Biochemist: The target is holo-[acyl-carrier-protein] synthase from Clostridia, and the binder is a 64-residue minibinder.

Target sequence: MLIGADILDLERIKIIERKKSILCRLFTPLELESTVKLNYREKIITLGSMLAAKEAVAKALGTGFTDTIGTQDIQIIINENGERKIEFLNTAKSFADELGVTEAHLTIDTENKLVVALVALERGFFI

Starting binder: MSELERLAFRVIEQLAKEKNLSLSEKELLFRKFAEFLKKYFGIDFSESDKYFEEQLKKEEEENQ

Structure prediction before any mutation:
Amino acid sequence: MLIGADILDLERIKIIERKKSILCRLFTPLELESTVKLNYREKIITLGSMLAAKEAVAKALGTGFTDTIGTQDIQIIINENGERKIEFLNTAKSFADELGVTEAHLTIDTENKLVVALVALERGFFI
Amino acid sequence: MSELERLAFRVIEQLAKEKNLSLSEKELLFRKFAEFLKKYFGIDFSESDKYFEEQLKKEEEENQ
Repeated sequence: MLIGADILDLERIKIIERKKSILCRLFTPLELESTVKLNYREKIITLGSMLAAKEAVAKALGTGFTDTIGTQDIQIIINENGERKIEFLNTAKSFADELGVTEAHLTIDTENKLVVALVALERGFFI
Repeated sequence: MSELERLAFRVIEQLAKEKNLSLSEKELLFRKFAEFLKKYFGIDFSESDKYFEEQLKKEEEENQ
């Protein structure tokens, strides 16, 4: 079992959101597309939720963000019912497979302008 | 205390140090961890209130 967490201030997301170059560095095209139809408040919460989740995943992997595994390599998927799920891409997928990750649990909550993300990665018997 | 509880405490303390979290931010994180562990693993964080009270007391002593 691997566990990670992150907590961040949504006021910092407002600053990030104003700079397109930073947004494009931190988020995948699919993640940014998921925010297009959102009003400003919902966009800030969604961006903060995805960033906190990415950071929590990187901590659970034991790497944090490096030259090898970056924010673009961990994608947060928003399902039709609003549930958020983790997708490992590129080097992050190879690393998660090497660690034997079989199941991922993600919870994201917003309280008092803070976002909390919690991740648990279950590992298989074969590794 | 279970291994998963020990891991959760370690994660909270590491994050608190890394981000210089306030006491209220630590309390929020601890509460959300307790909910998360119960939801997915059926674990009651039975010593959480005691742990939090001890952390509060230590911080008050350090501010004197």

How do they fit together?

Structural biologist: Every structure and outcome here is a computed prediction, with no experiment behind it. The binder lays two helices across the target's strands. Helix 1 follows the target from Ile3 to Ile7 and forms salt bridges with Asp6 and Lys59. Helix 2 covers the stretch from His105 to Ala120. This design is our first reference, and any design that beats the reference replaces it.

Biochemist: What does D49A do? The binder's Asp49 sits in helix 3, with no steady target contact.

Structural biologist: It is predicted to stabilize the complex, so it joins the reference. Ala49 makes no steady contact either, leaving the gain unexplained at the interface. Alanine may simply suit the helix better than aspartate.

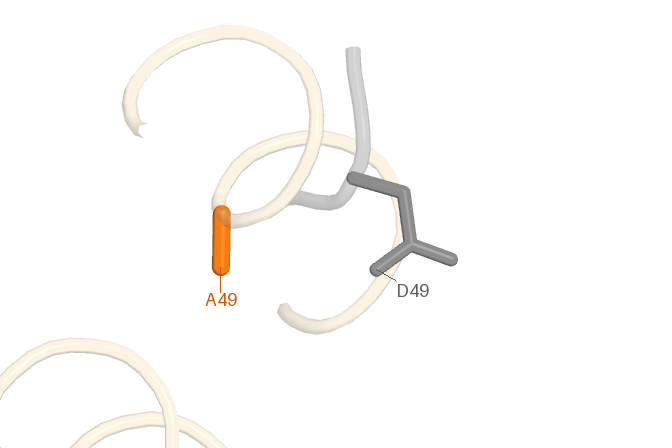
The site of D49A, with the old binder overlaid on the new pose and no target residue near enough to draw; close-ups show old side chains in gray, new ones in orange and target residues in blue. Dashes in these pictures mark polar contacts in a single prediction; some don't hold up in repeat predictions, and the text doesn't count them.

Biochemist: What about L7P with E18G? In helix 1, Leu7 rests on the target's Ile3, and Glu18 pairs with its Lys59.

Structural biologist: The modelled interface deteriorates sharply. Neither new residue holds a contact, and the binder's Leu4, Lys32 and Phe33 lose the target's Ile3, Val116 and Ala5, respectively. Proline interrupts helical hydrogen bonding, while glycine adds flexibility and removes the salt bridge, so either could be responsible.

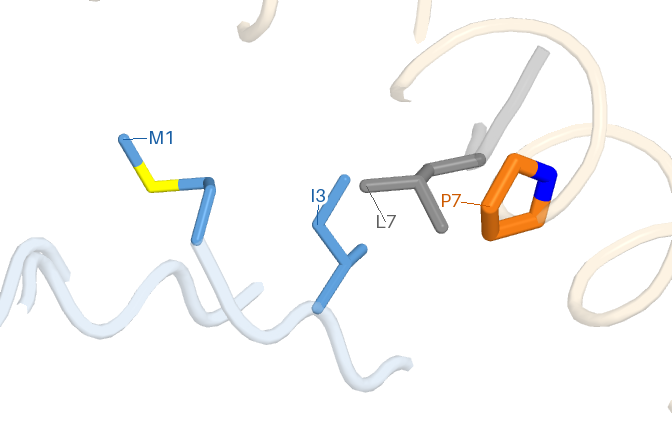
L7P beside the target's Met1 and Ile3.

Biochemist: And L7G alone, at that same contact with the target's Ile3?

Structural biologist: It scores level with the reference and isn't kept. Gly7 only grazes Ile3, while the binder's Val11 picks up the target's Ala5. The leucine side chain looks dispensable, which points to proline or the Glu18 mutation as the earlier problem.

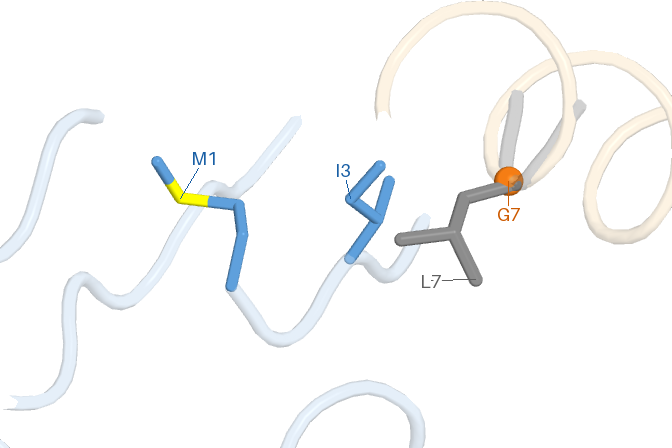
L7G with the target's Met1 and Ile3.

Biochemist: Glu35, in the binder's helix 2, lies near a like charge, the target's Asp109. How does E35Q fare?

Structural biologist: It is predicted to be tolerated, without benefit, and the reference stays. Gln35 removes the charge pairing but makes no steady contact. The repulsion probably costs little, perhaps because water screens it.

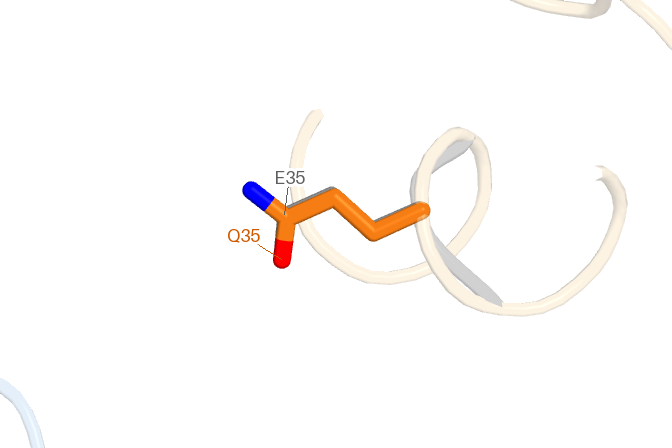
The site of E35Q, with no target residue close enough to be drawn.

Biochemist: Glu25, in the same helix, leans against the target's Ile7. What happens with E25N?

Structural biologist: The modelled interaction gets much weaker. Asn25 just brushes the target's Leu114, and the binder's Leu4 loses its contact with the target's Met1. Glutamate can pack through the carbon portion of its side chain; asparagine is shorter and less comfortable in a helix, and either difference may matter.

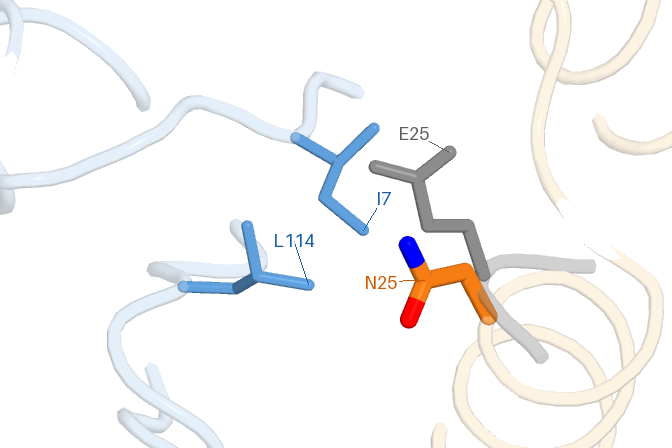
E25N near the target's Ile7 and Leu114.

Biochemist: Suppose E25F comes with F41L. Besides Glu25 on the target's Ile7, that changes Phe41, which lies against the target's Met1, His105 and Ala120.

Structural biologist: That design scores far below the reference. It has no reliable placement on the target, so there are no new contacts to interpret. A ring might crowd position 25, or leucine might underfill position 41, but the pair can't distinguish these.

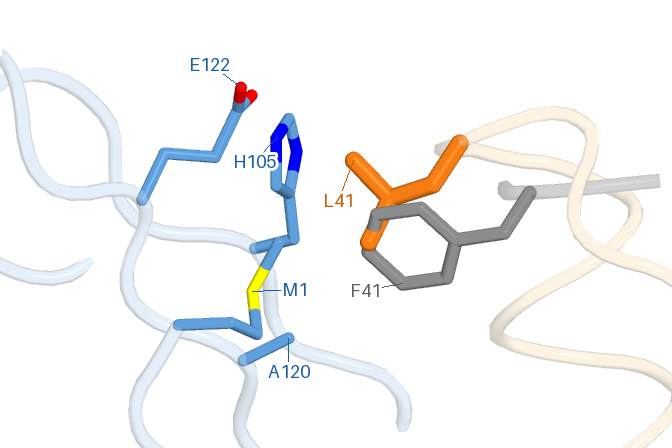
F41L with the target's Met1, His105, Ala120 and Glu122.

Biochemist: How about L28R? The binder's Leu28 nestles against the target's Glu111, Leu114 and Val116.

Structural biologist: It is predicted to be severely damaging, and the binding mode becomes uncertain. Although arginine could in principle pair with Glu111, the other two partners are hydrophobic. Covering them with a charged group is likely to be costly.

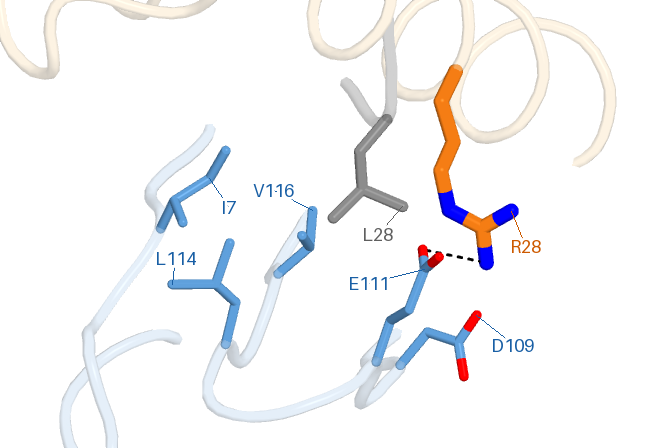
L28R among the target's Ile7, Asp109, Glu111, Leu114 and Val116.

Biochemist: What if F41I alone replaces the ring that meets the target's Met1, His105 and Ala120?

Structural biologist: The complex is predicted to be strongly destabilized. Ile41 retains only Met1, the binder's Phe33 loses the target's Ala5, and Glu35 is no longer near the target's Asp109. Being hydrophobic is apparently not enough here: the ring's reach and flat face probably let it span the patch.

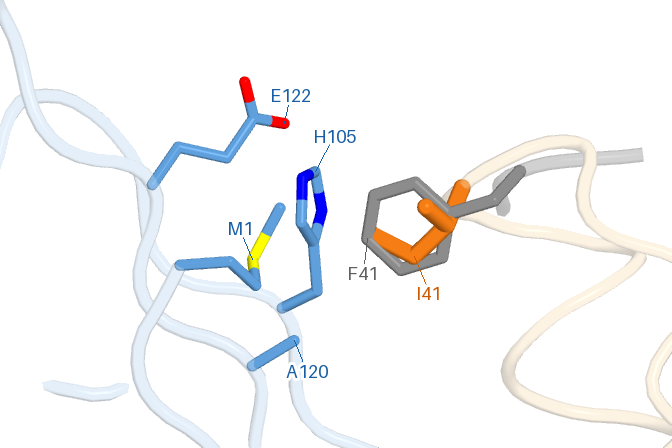
F41I with the target's Met1, His105, Ala120 and Glu122.

Biochemist: Take L4Y with V11F, in helix 1. Leu4 touches the target's Met1 and Ile3, and Val11 its Ile3 and Gly4.

Structural biologist: Together they make the modelled interface far worse. Tyr4 keeps Met1, and Phe11 reaches Gly4, Ala5 and Lys59, but both lose Ile3. The binder's Phe41 also loses the target's His105. The added bulk may shift the helix on the strand, though neither ring can be blamed individually.

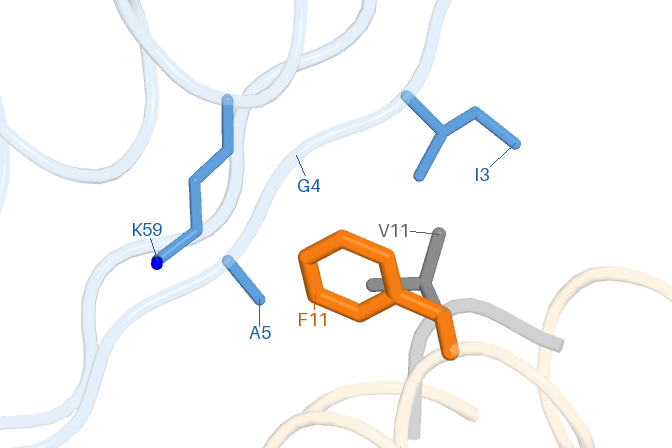
V11F beside the target's Ile3, Gly4, Ala5 and Lys59.

Biochemist: And L15I with F33M? Leu15 covers the target's Ala5, Asp6 and Ile7, while Phe33 covers its Ile3, Ala5 and Leu118.

Structural biologist: This design scores above the reference, and both mutations are carried forward. Ile15 retains just Ala5, and Met33 just Leu118, so the contacts don't account for the gain. Perhaps the new shapes let the helices settle more comfortably, but neither mutation can take the credit alone.

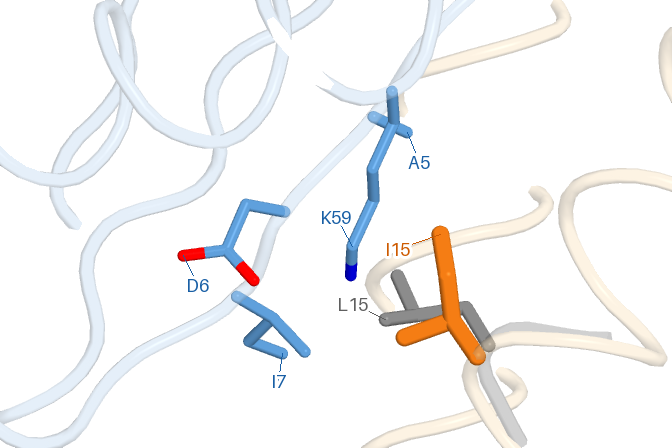
L15I with the target's Ala5, Asp6, Ile7 and Lys59.

Biochemist: In this new reference, Glu25 still rests on the target's Ile7. What does E25N do here?

Structural biologist: The modelled interaction weakens again, though less drastically. Asn25 makes only glancing contact with the target's Ile7 and Leu114. A loss in both backgrounds supports the idea that glutamate's length or helical preference is useful.

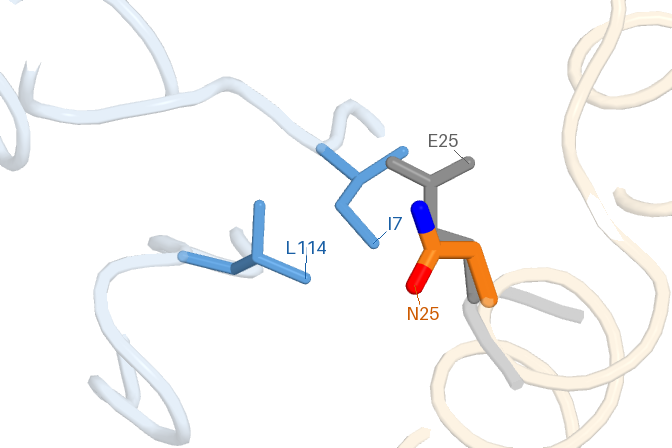
E25N in the updated binder, near the target's Ile7 and Leu114.

Biochemist: The binder's Arg31 forms a salt bridge with the target's Glu111. What is predicted for R31Y?

Structural biologist: It is predicted to destabilize the complex. Tyr31 finds no lasting partner, although the binder's Ile15 gains a contact with the target's Lys59. The likeliest cause is the missing charge pair, which a neutral ring can't supply.

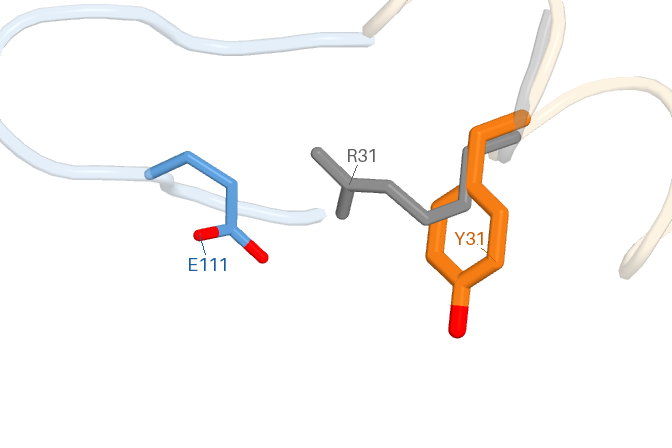
R31Y and the target's Glu111.

Biochemist: What about V11A, where the binder's valine sits on the target's Ile3 and Gly4?

Structural biologist: The modelled interface improves, and Ala11 enters the reference. It keeps both contacts. The binder's Leu7 gains the target's Met1, Leu29 gains Ile7, and Phe36 gains Leu106, while Ile15 lets go of Ala5. Glycine has no side chain, so a small, helix-friendly residue opposite it may let the binder settle closer. That would also fit the result of the design containing Phe11.

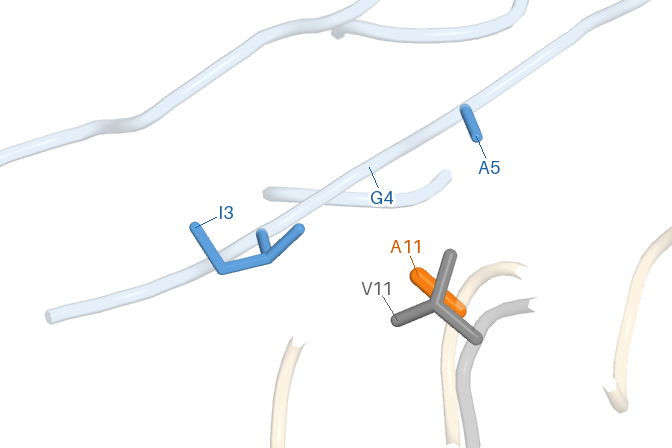
V11A against the target's Ile3, Gly4 and Ala5.

Biochemist: Consider E18M with F41L. Glu18 pairs with the target's Lys59, and Phe41 still spans its Met1, His105 and Ala120.

Structural biologist: The combination is predicted to be very damaging, and no trustworthy pose emerges. Methionine can't form the salt bridge, and leucine lacks the ring. F41I makes position 41 a suspect, but neither of these mutations appears alone.

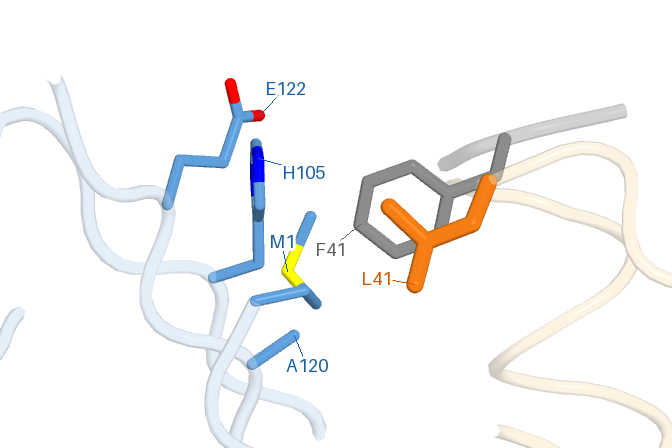
F41L in the updated binder, with the target's Met1, His105, Ala120 and Glu122.

Biochemist: And K32L with F36L, in helix 2? Lys32 lies along the target's Asp109 and Val116. Phe36 touches its His105, Leu106, Thr107, Leu118, Val119 and Ala120.

Structural biologist: The design falls far below the reference, with its position on the target unresolved. Leucine may be too small to replace a ring spanning neighboring strands, and losing lysine removes a positive charge beside an acidic patch. Their separate costs are unknown.

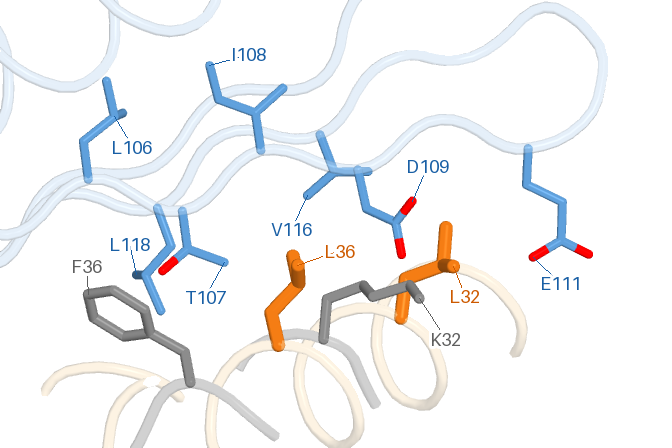
F36L and K32L with the target's Leu106, Thr107, Ile108, Asp109, Glu111, Val116 and Leu118.

Biochemist: How do A8V and F45M fare together? Ala8 only skims the target's Ile3, and Phe45, in helix 3, has no steady target contact.

Structural biologist: The modelled interaction becomes much weaker. Val8 still skims Ile3, and Met45 stays off the target. The binder's Leu7 loses the target's Met1 and Ile3, and Ala11 loses Ile3, although Ile15 regains Ala5 and Phe41 reaches Glu122. Either mutation might disturb the binder's own packing and shift helix 1.

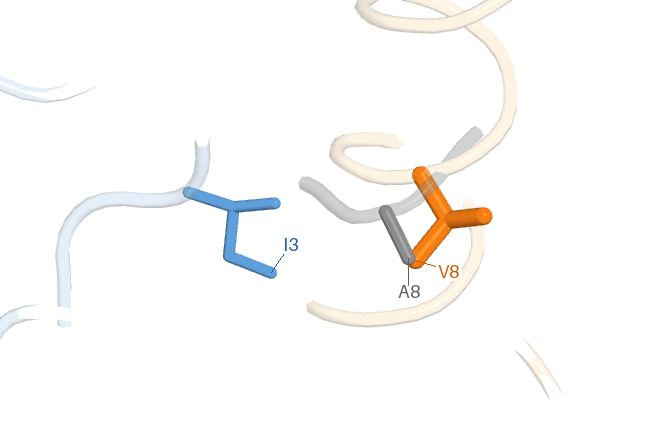
A8V beside the target's Ile3.

Biochemist: Which design comes out best overall?

Structural biologist: The one carrying D49A, L15I, F33M and V11A. It scores far above the starting design, and its interface is predicted with confidence.

Final binder: MSELERLAFRAIEQIAKEKNLSLSEKELLFRKMAEFLKKYFGIDFSESAKYFEEQLKKEEEENQ

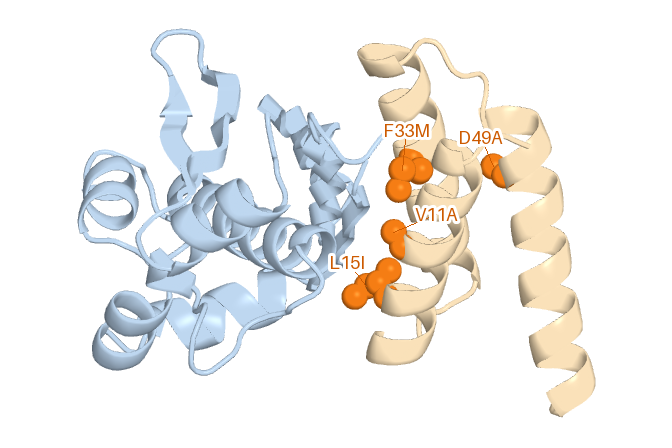
The final complex, with the target in pale blue, the binder in pale orange and side chains that differ from the start as orange spheres.

Biochemist: So what does this target want from a binder?

Structural biologist: The predictions favor close, mostly hydrophobic packing across its strands. That means leucine at binder position 28 against the target's Leu114 and Val116, phenylalanine at 41 over Met1, His105 and Ala120, and small alanine at 11 opposite Gly4. Phe36 makes broad contact too, though its importance is only inferred from a paired mutation. Ile15 and Met33 are favored as a pair.

Among the charged residues, the predictions favor Glu25 against the target's Ile7 and Arg31 paired with Glu111. The best design also keeps salt bridges from Glu18 to the target's Lys59 and from Lys19 to Asp6, though neither is tested alone. Positions 7 and 35 show some tolerance, and alanine is preferred to aspartate at 49, away from the interface.

The predictions argue against arginine at 28, asparagine at 25, tyrosine at 31 and smaller aliphatic residues at 41. With less certainty, they also discourage proline or extra bulk along helix 1.